The starting design was a nanobody of 123 residues, modelled against a nuclear transport factor 2 family protein from Oscillatoriales.

Target sequence: MTEEENLKIVQTIVQNYEEGKALTPSEEYLAKDIEWIVSGSIDDPLTGRYVGIEQVEQLFAIFNHIVDGGRHETKEYIVQGDKVVVCGEERIQFKNNGRNVQSSFVYVITLREGKIVQWRVIYGYP

Starting nanobody: QVQLVESGGGLAQAGGSLRLSCAASGRTSSIKLMAWFRQPPGKEREFVAAGTWSSGDTYYADSVKGRFTISRDNAKNTVYLQMNSLKPEDTAVYYCAAVADKDGNPYDSVFYWGQGTQVTVSS

Structure prediction before any mutation:
């Protein structure tokens, strides 16, 4: 797969999320043994590494009920080799109390043969 | 390892109440979050409620908000789902789930699941 093809896959997933669609990308884009890594605070109950499509779907089911898909604005894509890096800003609203949190994000996404093998989420605040 | 055992399921009338329990055992200090899921007959498993272990925040699916309450017994490793104002559409197998550290690594996670308990609500 070319860098351009890898970029298109990631852009499709990110744009669908920004349009308010589900966070569980079609299995056509996910490797069966995908690693989804939430690099957040140790106090964030969802911080951690989740392996396999089933665990990732369960993570998203919980995530979608903790936060509203608020404002997610991609600022930049960087593509090199088998990696796509996505940088941007988001505002998350917690469903239980309406609290808003603004943060920067970075995704580091690794692809192999048109499928995502790792998606690392890095939050730029507290 | 964490083991989860649900209890408290059964038959209820519409408008009635049930209380489900989920007892956790094993490496319970590794638990980050507990959740309830359900699988209605012929449908996919769906989220019901979650409670965070450290902050005590609770979250609910829209379909159960105001009727169901997730809680924890501080003296026991047990999570409850109090189900009030039950409806026939609440009929499902209810599963307890936990997100916990994998092998003691706080940056590695795994889901644990109970075996499920049947809830049937007749009209």
């Amino acid at each position: 797969m070319t860098e351009e093809e890898n970029l298109k896959i990631v852009q499709t997933i990110v744009q669908n999320y920004e349009e308010g669609k589900a966070l569980t990308p079609s299995e056509e884009y996910l490797a069966k043994d995908i690693e989804w890594i939430v690099s957040g605070s140790i106090d964030d109950p969802l911080t951690g590494r989740y392996v396999g499509i089933e665990q990732v779907e369960q993570l998203f089911a919980i995530f979608n009920h903790i936060v509203d898909g608020g404002r997610h604005e991609t600022k930049e894509y960087i593509v090199q080799g088998d990696k796509v890096v996505v940088c941007g800003e988001e505002r998350i609203q917690f469903k239980n109390n309406g609290r808003n949190v603004q943060s920067s994000f970075v995704y580091v996404i690794t692809l192999r043969e048109g499928k995502i093998v790792q998606w690392r989420v890095i939050y730029g605040y507290p | 390892q964490v083991q989860l055992v649900e209890s408290g399921g059964g038959l209820a009338q519409a408008g009635g109440s049930l209380r489900l329990s989920c007892a956790a055992s094993g490496r319970t200090s590794s638990i980050k979050l507990m959740a309830w899921f359900r699988q209605p007959p012929g449908k996919e498993r769906e989220f019901v409620a979650a409670g965070t272990w450290s902050s005590g925040d609770t979250y609910y699916a829209d379909s159960v908000k105001g009727r169901f309450t997730i809680s924890r017994d501080n003296a026991k490793n047990t999570v409850y789902l109090q189900m009030n104002s039950l409806k026939p559409e609440d009929t499902a197998v209810y599963y307890c789930a936990a997100v916990a550290d994998k092998d003691g690594n706080p940056y590695d996670s795994v889901f644990y699941w109970g075996q499920g308990t049947q809830v049937t609500v007749s009209s």

Residues are numbered sequentially along each chain, not by an antibody scheme. All structures here were predicted, and every effect on binding was computed from them rather than measured.

The nanobody's CDR3 ran along a target strand, with Tyr107 and Ser109 making backbone hydrogen bonds to the target's Arg49 and Asp108 forming a salt bridge with it. Nearby, Phe111 nestled between the target's Tyr50 and a helix bearing Gln55, Gln58, Leu59 and Ile62. Framework residues Phe37, Phe47 and Trp113 also lay against that helix. CDR1 met the target's loop around Pro45, while CDR2 reached Pro45, Ile66 and Asn96.

## Positions 109 and 110

With alanine in place of Ser109 and tyrosine in place of Val110, the first variant outperformed the starting design in silico. Ala109 kept the backbone bond to the target's Arg49 and added contact with Gly48. Tyr110 rested against the target's Gln55, which valine had only grazed, and the binder's Phe111 gained a backbone hydrogen bond to that glutamine. A closer fit probably helped, though neither substitution can take sole credit. This variant became the current lead.

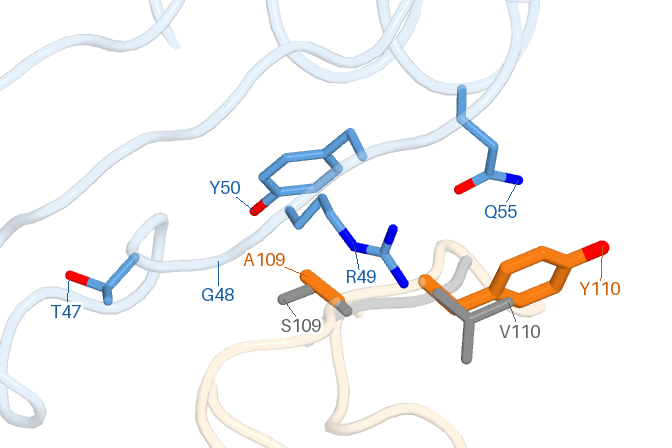
Ala109 and Tyr110 near target residues Arg49, Tyr50 and Gln55, with old side chains gray, new ones orange and the target blue. These views use one predicted model apiece and draw its polar contacts as dashes; the text counts only contacts that most of the models share.

## Position 52

Serine in place of Thr52 made no appreciable difference in silico. Both side chains touched the target's Pro45, so threonine's methyl group seemed dispensable. The binder's Asp57 lost its hydrogen bond to the target's Asn96 without evident cost. Thr52 stayed.

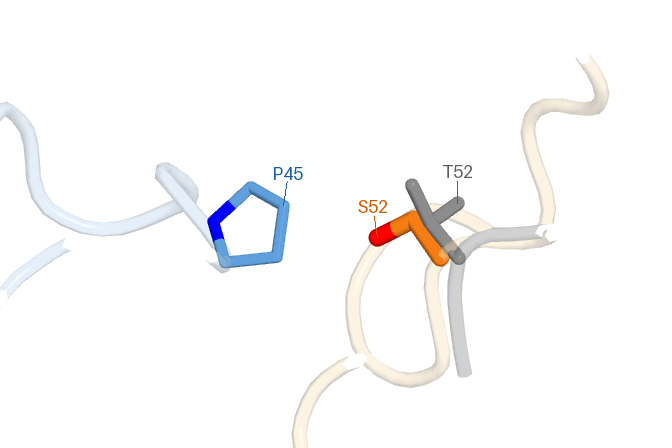
Serine in place of Thr52, beside the target's Pro45.

## Position 99

A variant with leucine in place of Val99 outperformed the current lead in silico. Valine had only brushed the target's Pro45 and Tyr50, whereas the longer leucine settled against Leu46 and Tyr50. Reaching this hydrophobic patch apparently outweighed a lost contact between the binder's Leu33 and the target's Pro45. Leu99 was carried forward, joining Ala109 and Tyr110.

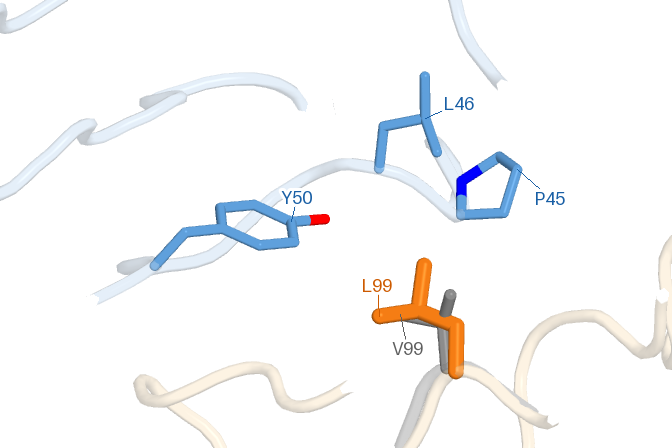
Leucine in place of Val99, with the target's Pro45, Leu46 and Tyr50.

## Positions 110 and 111

Given arginine in place of Tyr110 and leucine in place of Phe111, the design underperformed by a wide margin in silico. Arginine hardly met the target's Gln55. Leucine still reached Gln58 and Ile62, but gave up Tyr50, Gln55 and Leu59, along with the backbone hydrogen bond. Removing both rings probably left the site underfilled, and the pair was dropped.

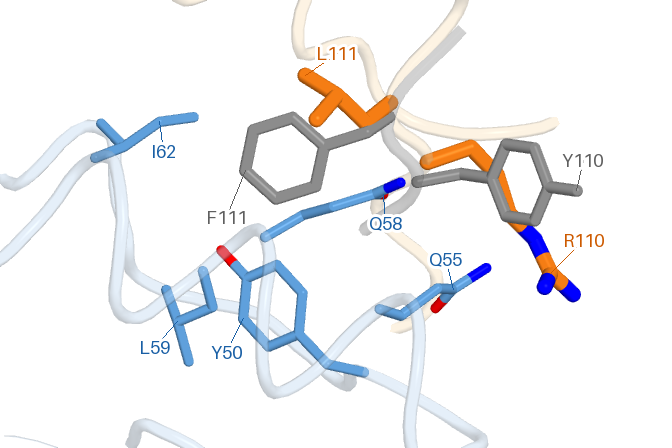
Arg110 and Leu111, with the target's Tyr50, Gln55, Gln58, Leu59 and Ile62.

## Positions 99 and 109

Isoleucine in place of Leu99, together with serine in place of Ala109, badly underperformed the current lead in silico. Isoleucine, which branches closer to the backbone, kept the target's Tyr50 but lost Leu46. Serine added a hydrogen bond to the backbone of the target's Thr47, and the binder's Leu33 regained Pro45, yet these gains did not compensate. Either substitution could have been responsible, and neither was kept.

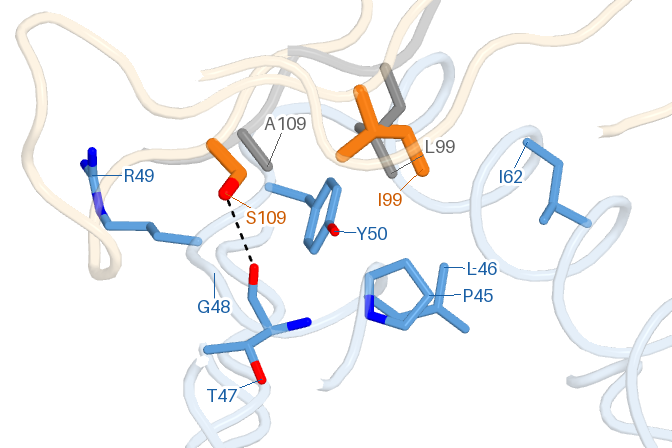
Ile99 and Ser109 beside the target's stretch from Pro45 to Tyr50.

## Positions 32 and 59

The next variant had serine in place of Lys32 and leucine in place of Tyr59, and it underperformed heavily in silico. Serine hydrogen-bonded to the target's backbone at Pro45, where lysine had reached Thr47. Leucine kept the target's Ile66 but traded Asn96 for His65.

The binder's CDR2 contacts shifted too: Asp57 exchanged its bond to Asn96 for a salt bridge with the target's Arg99, and Thr58 gained a backbone bond to Asn96. The new polar contacts did not rescue the design, and the current lead stood.

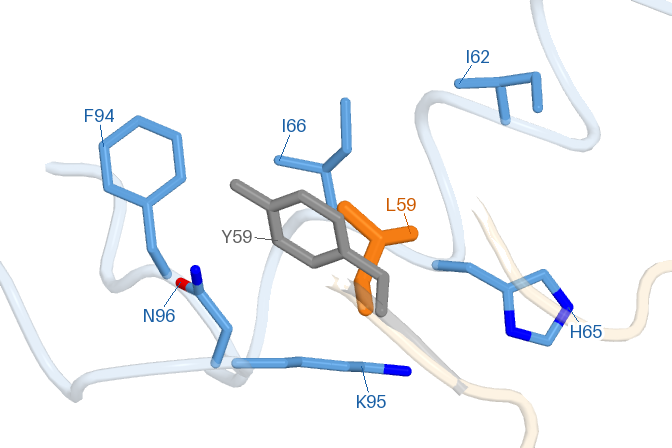
Leucine in place of Tyr59, near the target's His65, Ile66 and Asn96.

## Positions 33 and 59

Lysine in place of Leu33, combined with phenylalanine in place of Tyr59, underperformed severely in silico. The complex could not be placed reliably, so the new contacts are unknown. Leu33 had touched the target's Ile62, a plausibly poor neighbour for a charge, and Tyr59 had lain against Ile66 and Asn96, where its hydroxyl may have mattered. Both substitutions were discarded.

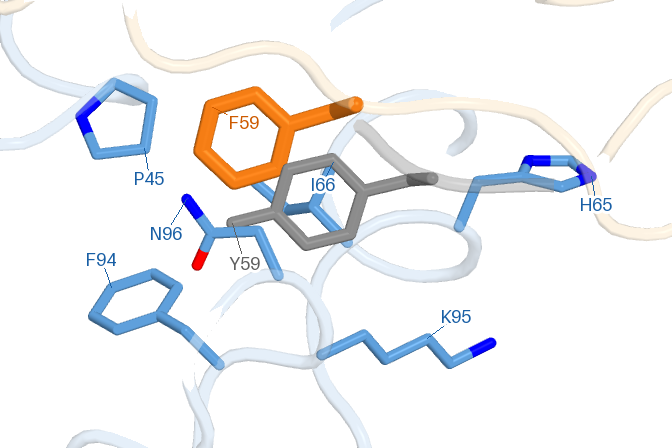
Phenylalanine in place of Tyr59, with the target's His65, Ile66 and Asn96.

## Position 50

Putting threonine in place of the binder's Ala50 left performance essentially level in silico. Alanine had made no consistent contact, and threonine only skimmed the target's Ile62 and Ile66, while the binder's Leu33 lost touch with Ile62. The extra bulk seemed to add little, so alanine remained.

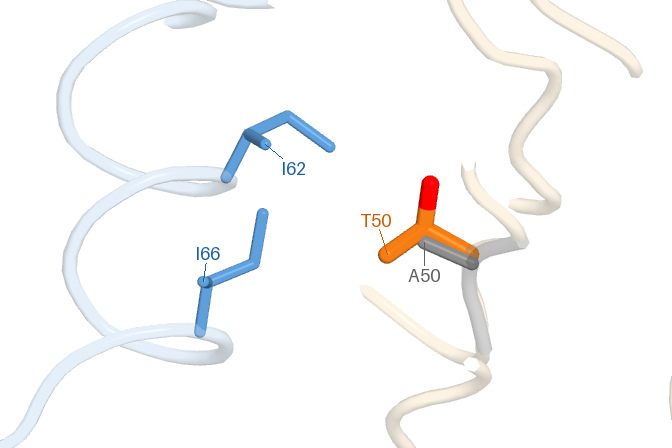
Threonine in place of Ala50, near the target's Ile62 and Ile66.

## Positions 59 and 111

With methionine in place of Tyr59 and tryptophan in place of Phe111, the variant greatly underperformed in silico. Methionine preserved the contacts with the target's Ile66 and Asn96. Tryptophan kept Gln58, Ile62 and the backbone bond to Gln55, but no longer lay against Tyr50, Gln55 or Leu59.

Elsewhere, the binder's Leu33, Phe37 and Asp57 lost their links to the target's Ile62, Ala61 and Asn96, respectively. The bulkier ring may have unsettled the interface, although methionine could share the blame. The current lead was unchanged.

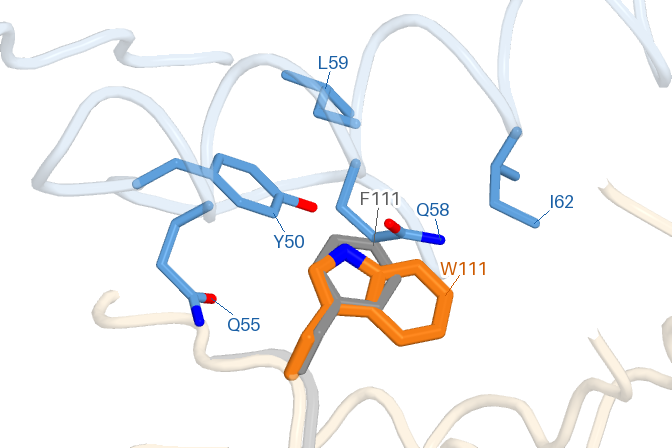
Tryptophan in place of Phe111, among the target's Tyr50, Gln58, Leu59 and Ile62.

## Positions 108 and 110

Proline in place of Asp108 and asparagine in place of Tyr110 together underperformed by a long way in silico. Proline gave up the salt bridge to the target's Arg49, while asparagine replaced tyrosine's broad contact with a hydrogen bond to Gln55. The binder also lost hydrogen bonds from Phe111 to Gln55 and from Trp113 to Gln58, plus Phe47's contact with Ile62. Proline's rigidity or the missing ring may have unseated CDR3. Neither change was adopted.

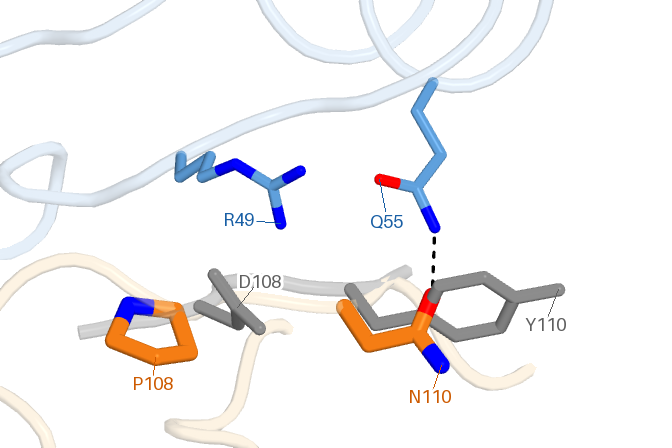
Pro108 and Asn110, with the target's Arg49 and Gln55.

## Positions 109 and 110, revisited

Restoring serine in place of Ala109 and valine in place of Tyr110 gave a variant that sharply underperformed in silico. Serine again bonded to the backbone of the target's Thr47, but valine made only glancing contact with Gln55. The alanine and tyrosine pair therefore still mattered with Leu99 present, and both stayed.

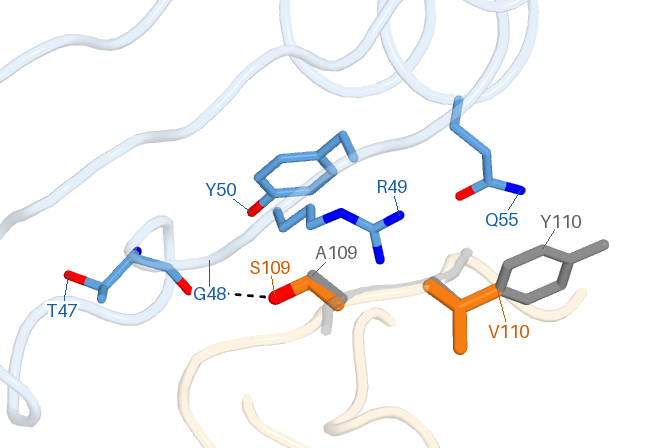
Ser109 and Val110, with the target's Thr47, Arg49, Tyr50 and Gln55.

## Positions 57 and 107

A variant carrying glutamine in place of Asp57 and glutamate in place of Tyr107 roughly matched the current lead in silico. Glutamine kept the hydrogen bond to the target's Asn96. Glutamate kept the bond to Arg49, which runs between backbones and needs no particular side chain. The binder's Thr58 gained a backbone bond to the target's Asn96, while Trp113 lost its bond to Gln58. Neither substitution was carried forward.

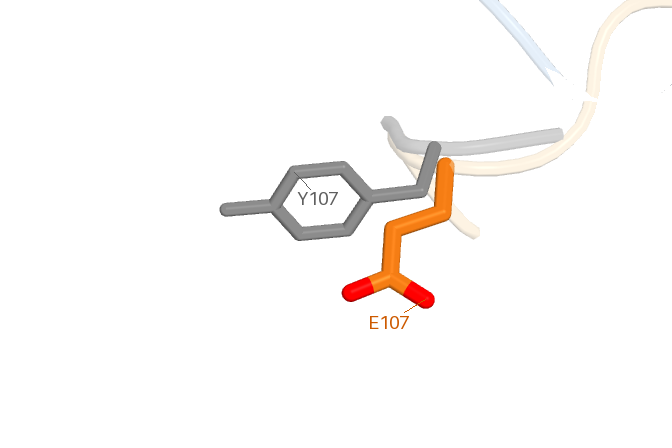
Glutamate in place of Tyr107, with no target residue close enough to be drawn.

## Threonine at 99

On its own, threonine in place of Leu99 underperformed drastically in silico. It lost the target's Leu46 and Tyr50 and made only faint contact with Pro45 and Ile62. The binder's Leu33 regained Pro45, but Phe47 lost Ile62 and Trp113 lost its bond to Gln58. Like valine, threonine was probably too short to fill this space, so leucine remained.

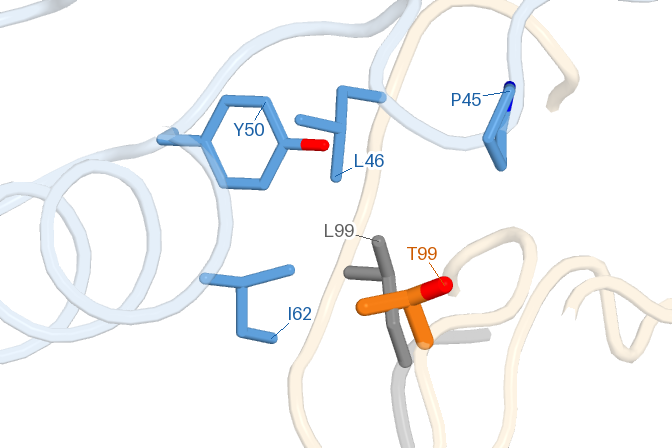
Threonine in place of Leu99, with the target's Pro45, Leu46, Tyr50 and Ile62.

## Position 111

Tyrosine in place of Phe111 added just a hydroxyl, yet the variant underperformed by a large margin in silico. The ring lost its packing against the target's Gln55 but kept the backbone bond and its other neighbours. That modest change hardly explains the result, though burying a hydroxyl near the target's Leu59 and Ile62 may have been costly. Phenylalanine stayed.

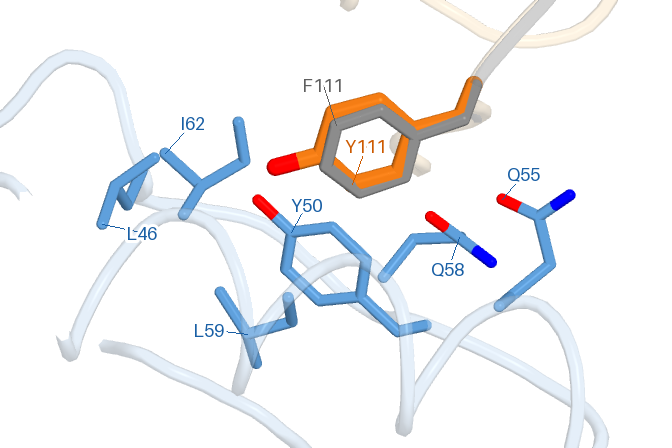
Tyrosine in place of Phe111, among the target's Leu46, Tyr50, Leu59 and Ile62.

## Position 32

With isoleucine in place of Lys32, the design underperformed in silico. Isoleucine still touched the target's Pro45, but its side chain could not hydrogen-bond to the Thr47 backbone. The binder's Leu99 also lost the target's Leu46, suggesting that lysine helped hold this loop close. Lys32 was retained.

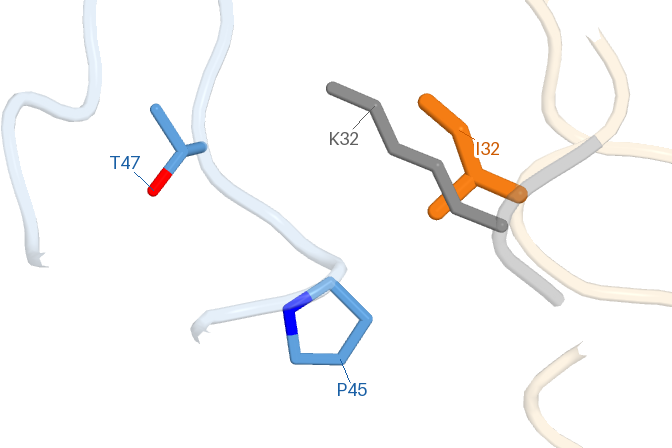
Isoleucine in place of Lys32, beside the target's Pro45 and Thr47.

## Positions 99 and 107

Lysine in place of Leu99, paired with glutamine in place of Tyr107, came out about even with the current lead in silico. Lysine lost the target's Tyr50 but reached Leu46 and Pro45, and hydrogen-bonded to the backbone at Pro45 and Thr47. Glutamine preserved the backbone bond to Arg49.

The binder's Leu33 regained the target's Pro45, while Lys32 lost its bond to Thr47 and Phe111 its packing against Gln55. Lysine's long chain and polar tip may have offset these losses. The current lead stood.

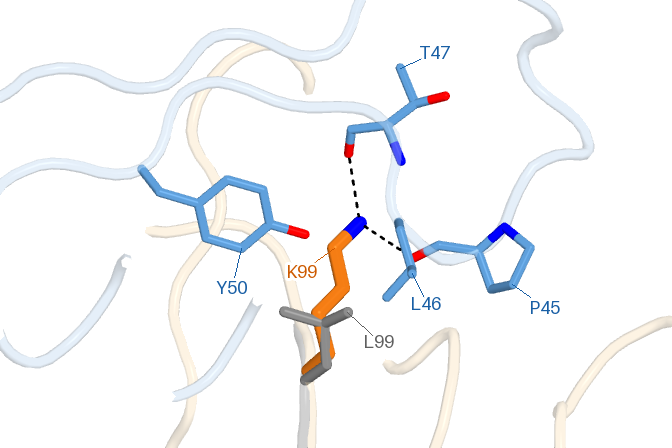
Lysine in place of Leu99, with the target's Pro45, Leu46, Thr47 and Tyr50.

## Position 108

Tryptophan in place of Asp108 neither outperformed nor underperformed noticeably in silico. The salt bridge to the target's Arg49 disappeared, and the ring lay against Val51 instead. Either the new contact compensated or the bridge had contributed little. Asp108 stayed.

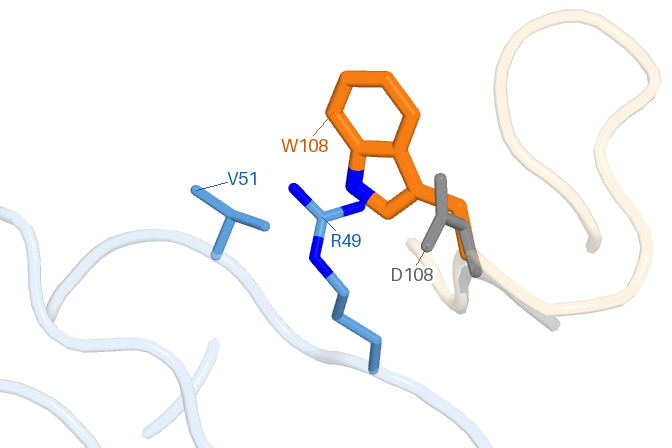
Tryptophan in place of Asp108, with the target's Arg49 and Val51.

## The final design

The best design overall carried Leu99, Ala109 and Tyr110. It far outperformed the starting nanobody in silico, and its interface was predicted with confidence.

Final sequence: QVQLVESGGGLAQAGGSLRLSCAASGRTSSIKLMAWFRQPPGKEREFVAAGTWSSGDTYYADSVKGRFTISRDNAKNTVYLQMNSLKPEDTAVYYCAALADKDGNPYDAYFYWGQGTQVTVSS

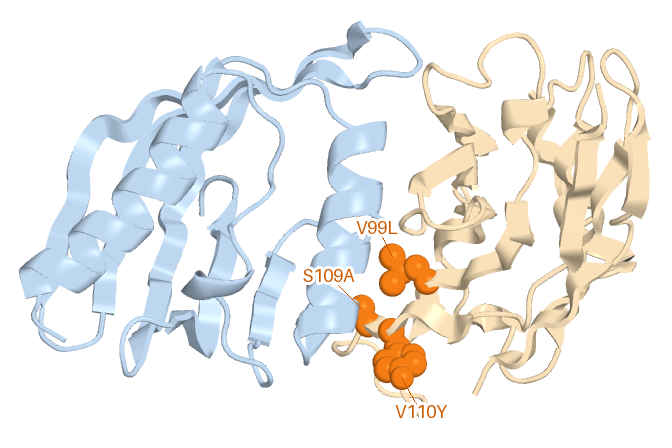
The final complex, with the target pale blue, the binder pale orange and the substituted side chains as orange spheres.

## What this target wants

The predictions favored a close hydrophobic fit around the target's Leu46, Tyr50, Leu59 and Ile62. Phenylalanine suited binder position 111: tyrosine alone was costly, and variants containing leucine or tryptophan also fared poorly. Position 99 favored a side chain long enough to reach the target's Leu46, with leucine preferred to valine or threonine and lysine tolerated in one combination. Alanine at 109 and tyrosine at 110 were favored as a pair, along the target's strand and against its Gln55.

The predictions also favored Lys32, bonded to the target's loop backbone. Leu33 and Tyr59 looked worth keeping, although they were only changed alongside other residues. The untested framework residues Phe37, Phe47 and Trp113 continued to support the contact with the helix.

Binder positions 50, 52, 57, 107 and 108 allowed some latitude, though a variant with proline at 108 did badly. The main things to avoid were short side chains at 99, a hydroxyl on the ring at 111, and trading close packing for an extra hydrogen bond, which never improved predicted binding.